The target was a non-specific lipid-transfer protein from a legume of the IRL clade. Its site combined two helical stretches with neighbouring loops, offering hydrophobic side chains bordered by basic ones.

Target sequence: MKTVAASLMLLLLLVSSSDYEAMLDCKAVTAYLTPCLTYLTGMVETPRAFCCKGARNIVFDASKSMENKKMACNCIKTLAYIVKPRPENAIDLSNKCRIHFPFKISPNIDCSR

Starting nanobody: DVQLQASGGGSVQAGGSLRLSCVASQNINKFLRLGWYRQVPGSQRERVALIIGGINLYAGSVEGRFTISRDNAKNSIYLQMNNLKPEDSAVYYCRADGSGPYWGQGTQVTVSS

A model of the two together, with the target as the first chain:
């Protein structure tokens, strides 16, 4: 069981009782990037439309607060460790989706900034 | 040390179906990534289908025709291949990623027109 899974389950319990609209969590980040996995692993040459939509949603939510930005970074770091994306596809995602995606989709991101 | 035993290959006419099986010597619940790859002589192995966590991913060339699945009780991974085409002819290998990558020995699939 991964730390991300345990953190996500705790947040789900809290969300069922209140409004956390300003708070991004790893369940949401994972859901947003799931359509990207075929592109990130190199199984297709072009990201699906829902991949690019998910990436835009992450950028938007991360811009709301430093807490969201740090959460998104840590979630992406964990997801990248599991997925092991091709580095060139991870880098080119911004270009293919015509967005500025500020996170390196890599298990080696420095999230202390 | 995990041993993977692939089976189910054979010869089939175009449009036909085959089901590949891969039996693991250990409980497959502990593997983060499971998958099927294929190789034609003189080429590198290519990804056909992956299970990462609970998410199934497919190469674009097989999406809609192939289905990857797992049966944890039987320590088995399956690849259902429908509407087979001559370009699907290859040696198919199962793979599990745990402490290291583990490969099955392969099973030949031959699709004739």
């Amino acid at each position: 069981m991964k730390t991300v899974a345990a953190s996500l389950m705790l947040l789900l319990l809290l969300v069922s009782s209140s409004d956390y609209e300003a708070m991004l969590d790893c369940k949401a980040v994972t859901a947003y990037l799931t359509p990207c996995l075929t592109y990130l692993t190199g199984m297709v040459e072009t990201p699906r439309a829902f991949c690019c939509k998910g990436a835009r949603n992450i950028v938007f939510d991360a811009s709301k607060s430093m807490e969201n930005k740090k959460m998104a970074c840590n979630c992406i770091k964990t997801l990248a460790y599991i997925v092991k994306p091709r580095p060139e596809n991870a880098i080119d995602l911004s270009n293919k989706c015509r967005i500025h995606f500020p996170f390196k989709i890599s298990p080696n991101i420095d999230c202390s900034r | 040390d995990v041993q993977l035993q692939a089976s189910g290959g054979g010869s089939v006419q175009a449009g036909g179906s085959l089901r590949l099986s891969c039996v693991a010597s250990q409980n497959i619940n502990k593997f983060l990534r499971l998958g099927w790859y294929r190789q034609v002589p003189g080429s590198q192995r290519e990804r056909v289908a992956l299970i990462i966590g609970g998410i199934n991913l497919y190469a674009g060339s097989v999406e809609g025709r192939f289905t990857i699945s797992r049966d944890n009780a039987k320590n088995s991974i399956y690849l259902q291949m429908n509407n087979l085409k001559p370009e699907d002819s290859a040696v198919y290998y199962c793979r599990a990623d745990g402490s290291g990558p583990y490969w099955g020995q392969g099973t030949q699939v031959t699709v004739s027109s």

Every structure and effect here was computed, not measured. Numbering runs sequentially along each chain, without an antibody scheme.

At the start, the binder's CDR2 laid Leu50, Ile55 and Leu57 across the target's Thr34, Leu37, Thr38 and Met43. From the framework, Arg47 and Gly60 hydrogen-bonded to the backbone of target Thr41 and Met43, respectively, while Arg33 in CDR1 lay against target Lys84. All mutations were made in the binder.

## Mutant 1: position 58

With aspartate in place of Tyr58, the modelled interface deteriorated. This CDR2 tyrosine had only grazed target Thr38 and Met43, yet the mutant could not be placed reliably. A negative charge may have been unwelcome beside that uncharged patch.

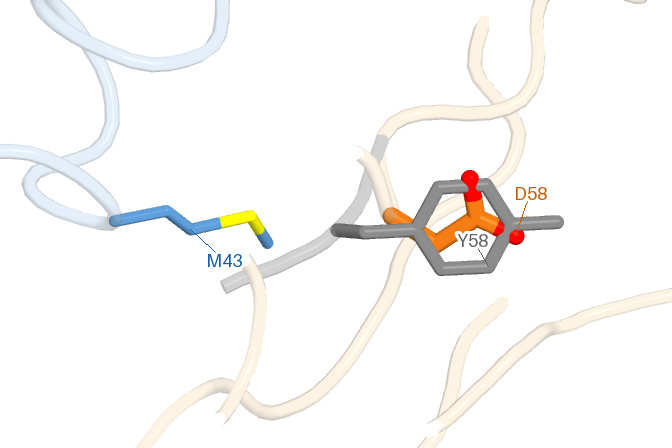
Aspartate in place of Tyr58 near target Met43, with the old side chain gray, the new one orange and the target blue. Throughout, dashed lines are the polar contacts of just the one model drawn; the text follows the consensus of the predictions, so the two can differ.

## Mutant 2: positions 32 and 58

Isoleucine in place of Leu32 and leucine in place of Tyr58 left predicted affinity about the same. In CDR1, residue 32 gained a contact with target Ile82, while residue 58 stayed at the fringe. Neither mutation was kept.

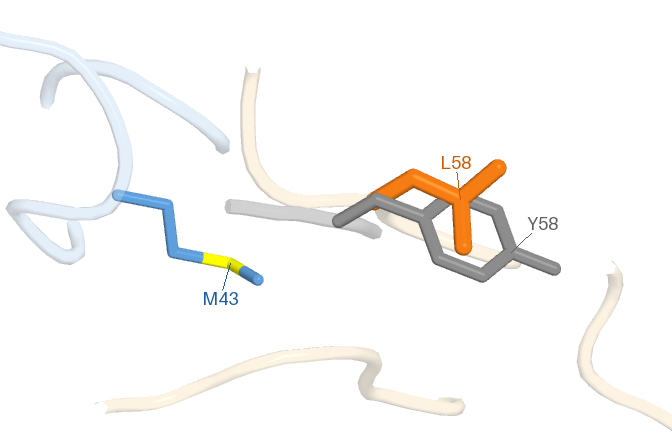
Leucine in place of Tyr58, beside target Met43.

## Mutant 3: position 58

On its own, leucine in place of Tyr58 was computed to be neutral and was set aside. It brushed target Thr38 and Met43 as tyrosine had, and binder Ala59 settled against Met43. The aromatic ring therefore seemed dispensable.

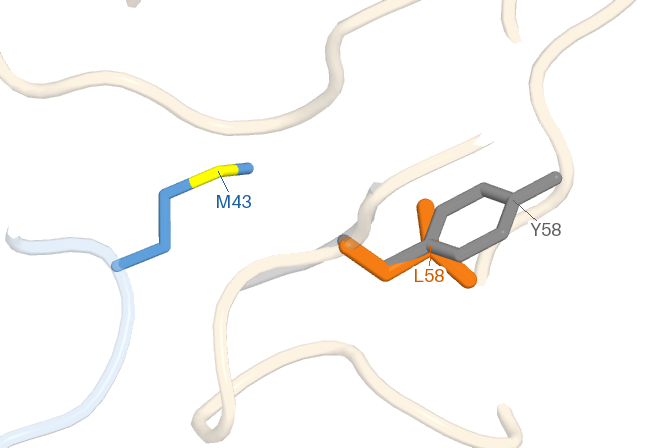
Leucine in place of Tyr58 as a single mutation, with target Met43.

## Mutant 4: positions 52 and 57

Aspartate in place of Ile52, with proline in place of Leu57, lowered predicted affinity. In CDR2, Leu57 had covered target Leu37, Thr38 and Met43, and Ile52 had skimmed Thr41, Ile82 and Val83. Proline may have distorted the backbone, or aspartate may have suited these surroundings poorly.

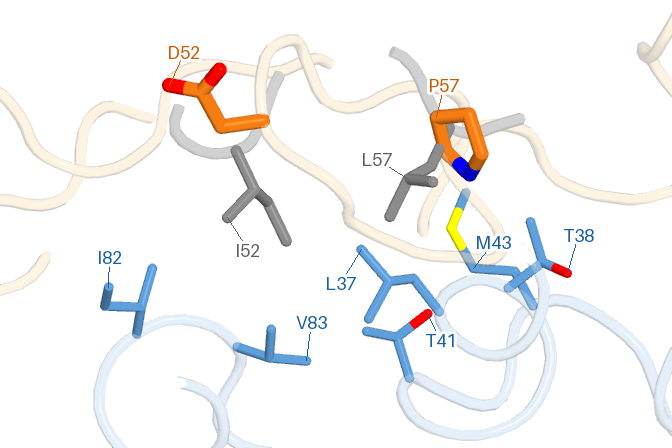
Proline in place of Leu57 and aspartate in place of Ile52, overlaid on the earlier pose near target Leu37, Met43 and Ile82.

## Mutant 5: positions 50, 57 and 58

Methionine in place of Leu50, aspartate in place of Leu57 and glutamine in place of Tyr58 were together computed to be unfavorable. Both leucines had rested on target Met43, and no dependable arrangement remained. Added polarity was a plausible cause, though no single mutation could be blamed.

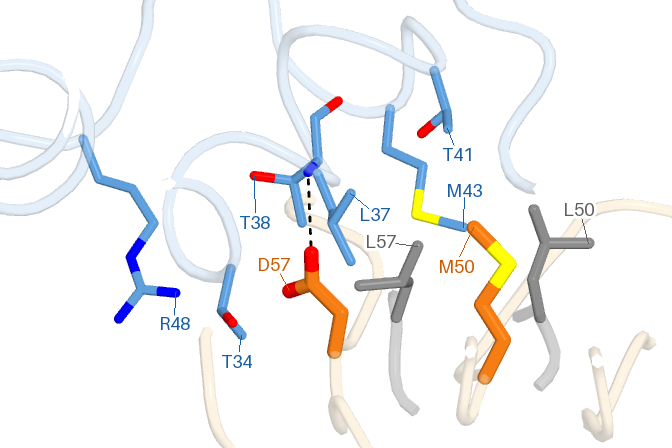
Aspartate in place of Leu57 and methionine in place of Leu50, near target Leu37, Thr38 and Met43.

## Mutant 6: positions 32 and 52

With serine in place of Leu32 and threonine in place of Ile52, predicted affinity was lower. Leu32 had no consistent partner and Ile52 only light contacts, so lost packing explained little. Perhaps these hydrophobic residues supported the binder's own loops.

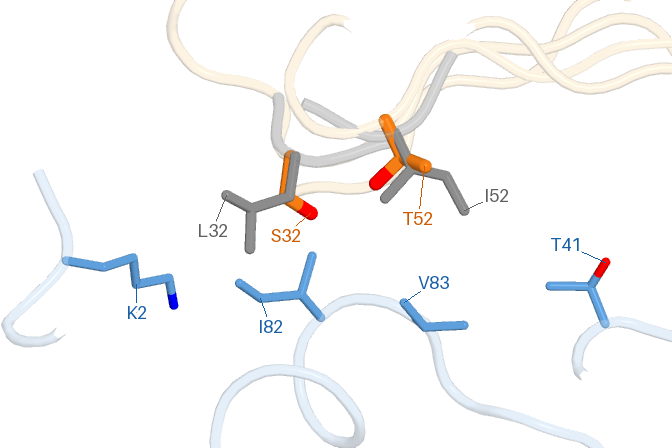
Threonine in place of Ile52 and serine in place of Leu32, superposed on the earlier pose near target Thr41, Ile82 and Val83.

## Mutant 7: position 57

Tyrosine in place of Leu57 made the modelled interface deteriorate. Leucine's fit against target Leu37, Thr38 and Met43 gave way to an uncertain placement. As nothing else changed, this suggested that the patch accommodated leucine better than a bulky phenol ring.

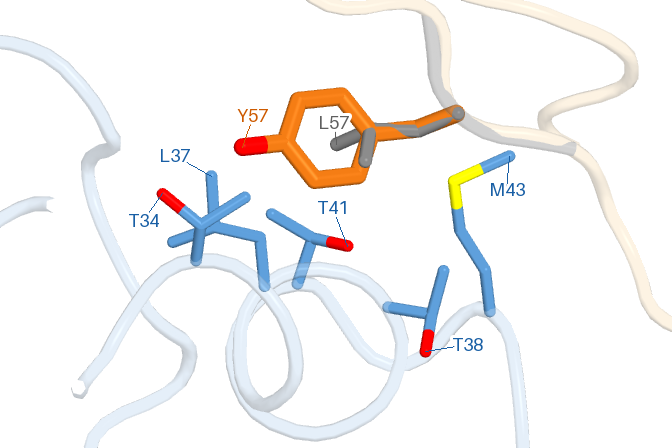
Tyrosine in place of Leu57, overlaid on the earlier pose against target Leu37, Thr38 and Met43.

## Mutant 8: position 50

Aspartate in place of Leu50 was computed to be unfavorable. Leucine had pressed against target Met43, and the mutant found no convincing fit. A carboxylate is costly to strip of water, and methionine probably offered little in return.

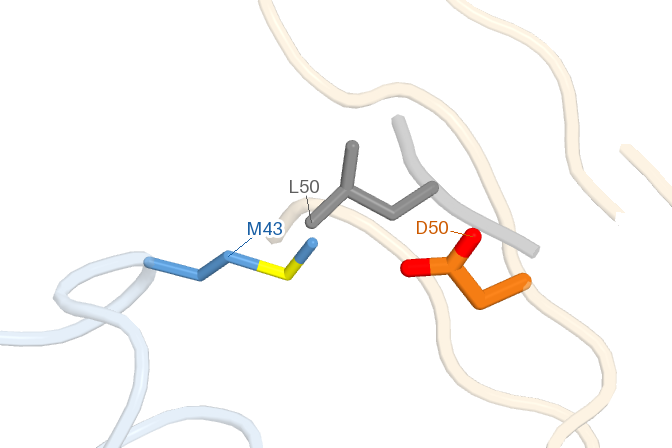
Aspartate in place of Leu50, beside target Met43.

## Mutant 9: positions 33 and 59

With asparagine in place of Arg33 and methionine in place of Ala59, the modelled interface improved, and this became the best design so far. Arg33 had held a positive charge beside target Lys84, whereas neutral asparagine hydrogen-bonded to the backbone of target Ile82. In CDR2, the longer methionine lay against target Met43, which alanine had scarcely reached.

Binder Arg47 also gained packing with target Thr41 and a hydrogen bond to the backbone of Lys84, and no longer sat close to target Arg86. Reduced repulsion and fuller packing could both have contributed.

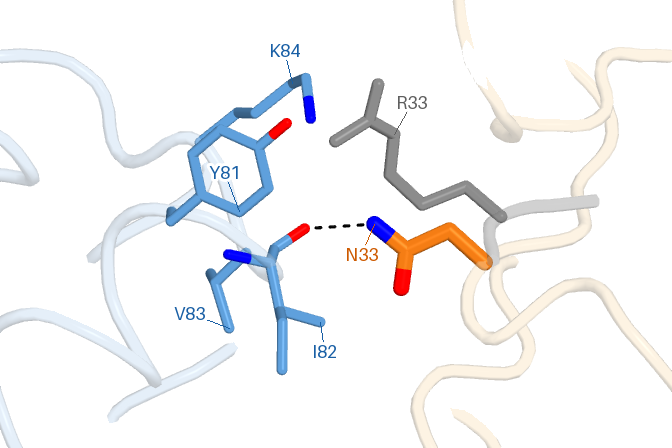
Asparagine in place of Arg33, with target Tyr81, Ile82, Val83 and Lys84.

## Mutant 10: position 59

Glutamate in place of the new Met59 gave far lower predicted affinity. The contact with target Met43 was lost along with any clear docking. Since the two side chains are similar in length, charge was the likelier problem.

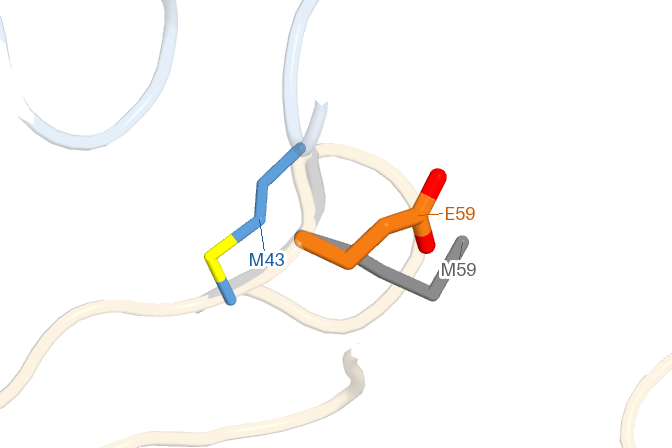
Glutamate in place of Met59, superposed on the earlier pose beside target Met43.

## Mutant 11: positions 57 and 97

Arginine in place of Leu57 and asparagine in place of Asp97 were computed to be strongly unfavorable. Asp97, in CDR3, had only brushed target Lys84. Suspicion fell more on arginine, which put a charge where leucine had met target Leu37 and Met43.

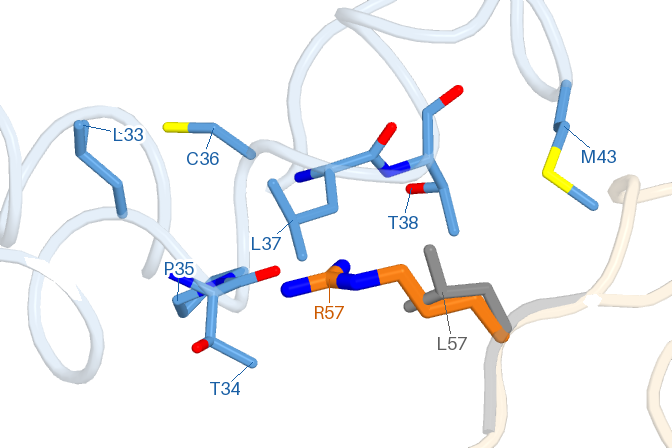
Arginine in place of Leu57, overlaid on the earlier pose near target Leu37, Thr38 and Met43.

## Mutant 12: positions 32, 33 and 58

With valine in place of Leu32, histidine in place of Asn33 and arginine in place of Tyr58, the modelled interface deteriorated sharply. By now Leu32 lay against target Ile82 while Asn33 bonded to its backbone. Disturbing that pair, or adding charge at 58, could have accounted for the loss.

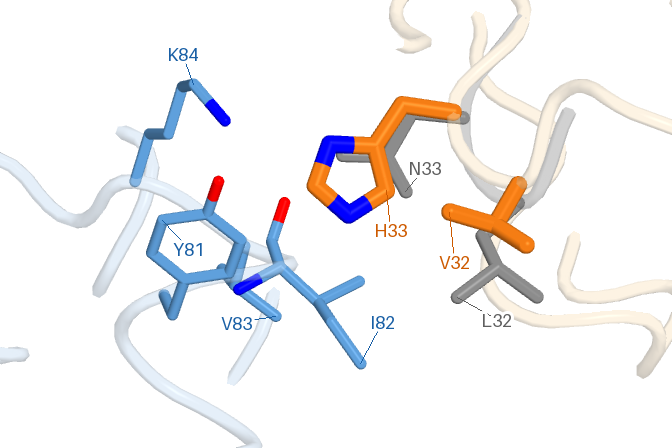
Histidine in place of Asn33 and valine in place of Leu32, set on the earlier pose beside target Tyr81 through Lys84.

## Mutant 13: positions 57, 58 and 97

Glutamine in place of Leu57, phenylalanine in place of Tyr58 and tyrosine in place of Asp97 lowered predicted affinity greatly. Of the residues replaced, only Leu57 had packed firmly, so a polar amide facing target Leu37 and Met43 was one likely cause.

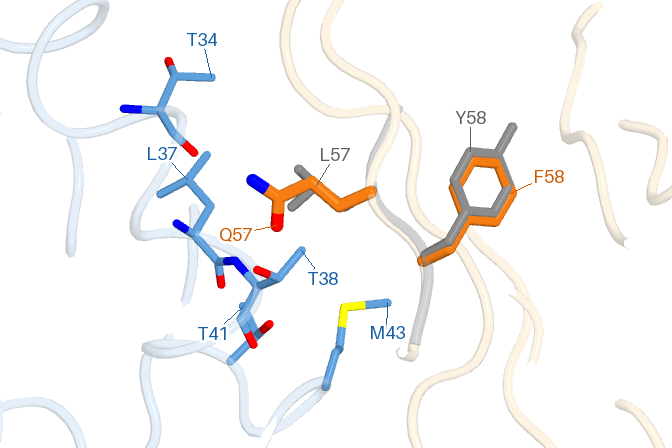
Glutamine in place of Leu57 and phenylalanine in place of Tyr58, overlaid on the earlier pose near target Leu37, Thr38 and Met43.

## Mutant 14: positions 50 and 57

Isoleucine in place of Leu50, paired with histidine in place of Leu57, was computed to be highly unfavorable. Two contacts with target Met43 changed at once, one in branching and one in polarity, and either might have unsettled the complex.

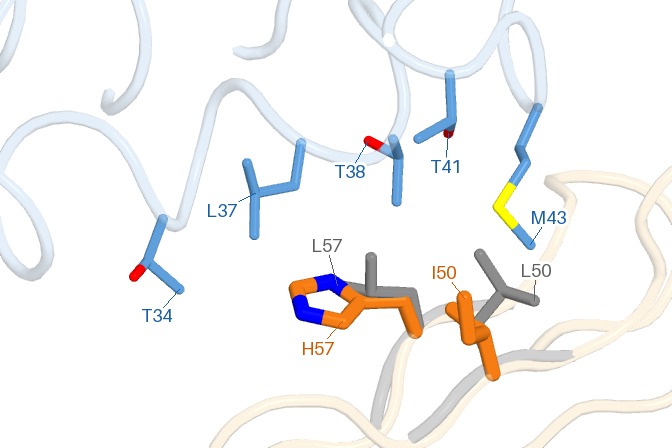
Histidine in place of Leu57 and isoleucine in place of Leu50, set on the earlier pose near target Leu37, Thr38 and Met43.

## Mutant 15: positions 57 and 58

With isoleucine in place of Leu57 and phenylalanine in place of Tyr58, the modelled interface deteriorated severely. Both mutations were conservative, so hydrophobicity alone seemed insufficient near target Thr38 and Met43. Isoleucine branches closer to the backbone and may have fitted poorly, although the lost tyrosine hydroxyl was not tested separately with phenylalanine.

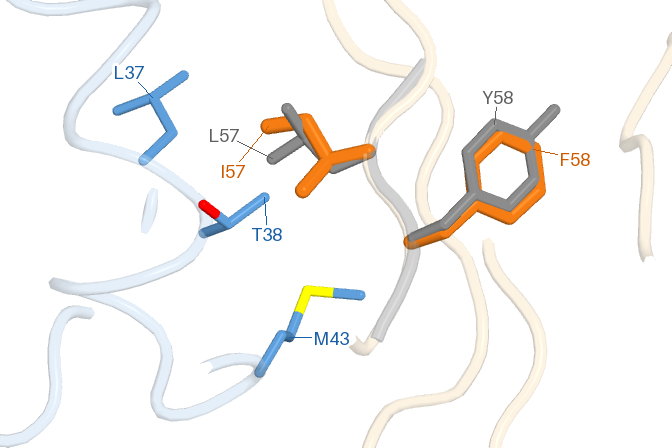
Isoleucine in place of Leu57 and phenylalanine in place of Tyr58, superposed on the earlier pose with target Leu37, Thr38 and Met43.

## Mutant 16: positions 28, 54 and 97

Valine in place of Ile28, serine in place of Gly54 and leucine in place of Asp97 gave far higher predicted affinity, and all three were carried forward. Residues 28 in CDR1 and 54 in CDR2 had no lasting target contact before or after. Leu97, however, packed against target Lys84, which aspartate had hardly touched despite its opposite charge.

Lysine carries its charge on a long hydrocarbon stem, which can make a good partner for leucine. That was the visible gain, but indirect help from the other mutations remained possible.

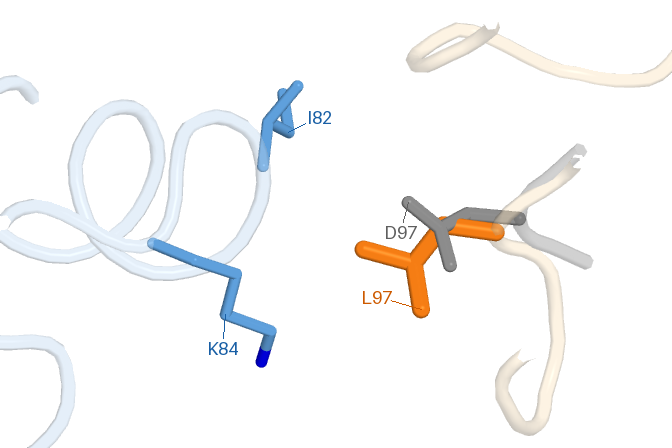
Leucine in place of Asp97, with target Ile82 and Lys84.

## Mutant 17: positions 32 and 57

Alanine in place of Leu32 and phenylalanine in place of Leu57 were computed to be very unfavorable against the best design so far. Alanine may have fallen short of target Ile82, while phenylalanine may have crowded the surface around target Leu37 and Met43.

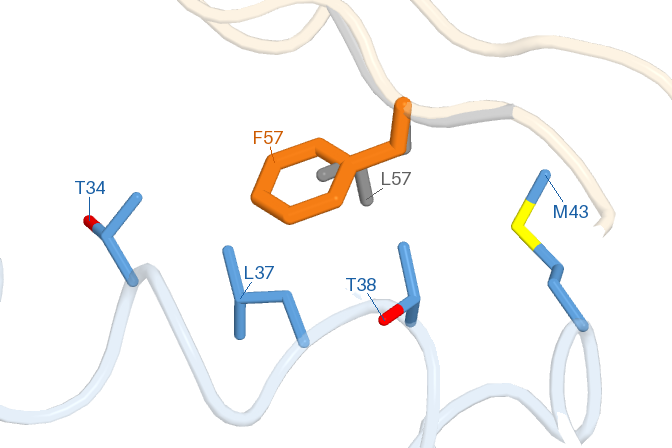
Phenylalanine in place of Leu57, overlaid on the earlier pose with target Thr34, Leu37, Thr38 and Met43.

## Mutant 18: position 58

Methionine in place of Tyr58 improved the modelled interface and was kept. It still only grazed target Thr38 and Met43, and traded a glancing contact with target Val44 for one with Arg48. These light contacts did not explain the gain.

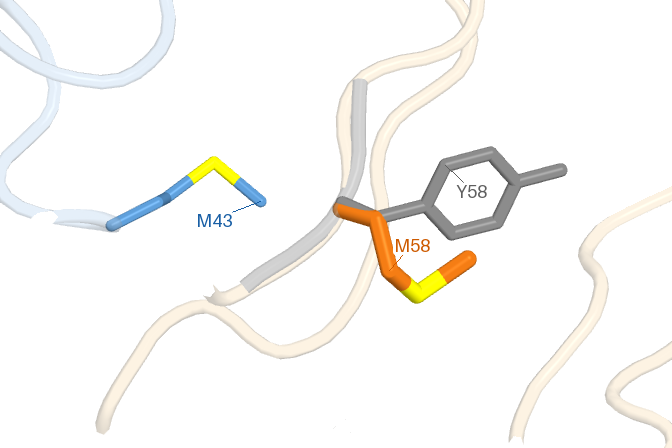
Methionine in place of Tyr58, beside target Met43.

## Mutant 19: positions 32, 52 and 57

With valine in place of Leu32, glutamate in place of Ile52 and isoleucine in place of Leu57, predicted affinity was far lower. Two packing leucines changed shape, and a charge replaced the side chain near target Ile82 and Val83. Any of these could have cost the binder its well-defined position.

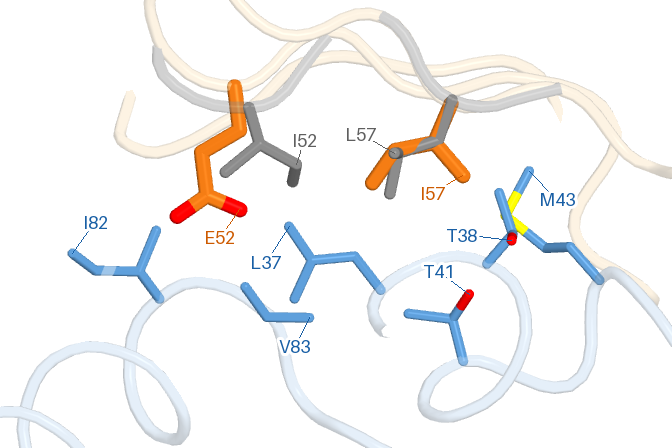
Isoleucine in place of Leu57 and glutamate in place of Ile52, set on the earlier pose near target Leu37, Met43, Ile82 and Val83.

## What the predictions favored

Mutant 18 was the best overall, with a confidently modelled interface and far higher predicted affinity than the start. It carried Val28, Asn33, Ser54, Met58, Met59 and Leu97.

Final sequence: DVQLQASGGGSVQAGGSLRLSCVASQNVNKFLNLGWYRQVPGSQRERVALIIGSINLMMGSVEGRFTISRDNAKNSIYLQMNNLKPEDSAVYYCRALGSGPYWGQGTQVTVSS

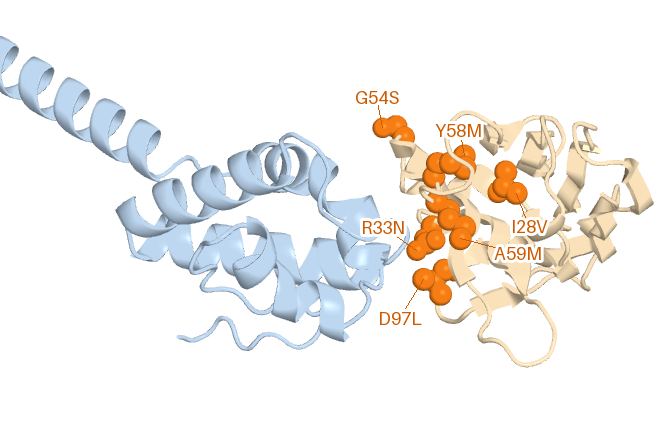
The final complex, with the target pale blue, the binder pale orange and side chains that differ from the start as orange spheres.

The predictions favored a hydrophobic CDR2 face, with Leu50 and Leu57 on target Met43, Leu57 also covering target Leu37 and Thr38, and Ile55 on target Thr34. Methionine was the preferred choice among those tried at 58 and 59. The framework added hydrogen bonds from Arg47 and Gly60 to the target backbone, and a salt bridge from Glu63 to target Arg48. Around target Ile82 and Lys84, the favored CDR residues were uncharged: leucines at 32 and 97 for packing, and asparagine at 33 for a hydrogen bond.

The predictions argued against acidic residues at 50, 58 and 59 and, less directly, against polar residues at 52 or a positive charge at 33. Above all, they favored keeping Leu57: although only tyrosine was tested there alone, every mutant that replaced it, even with isoleucine, had lower predicted affinity.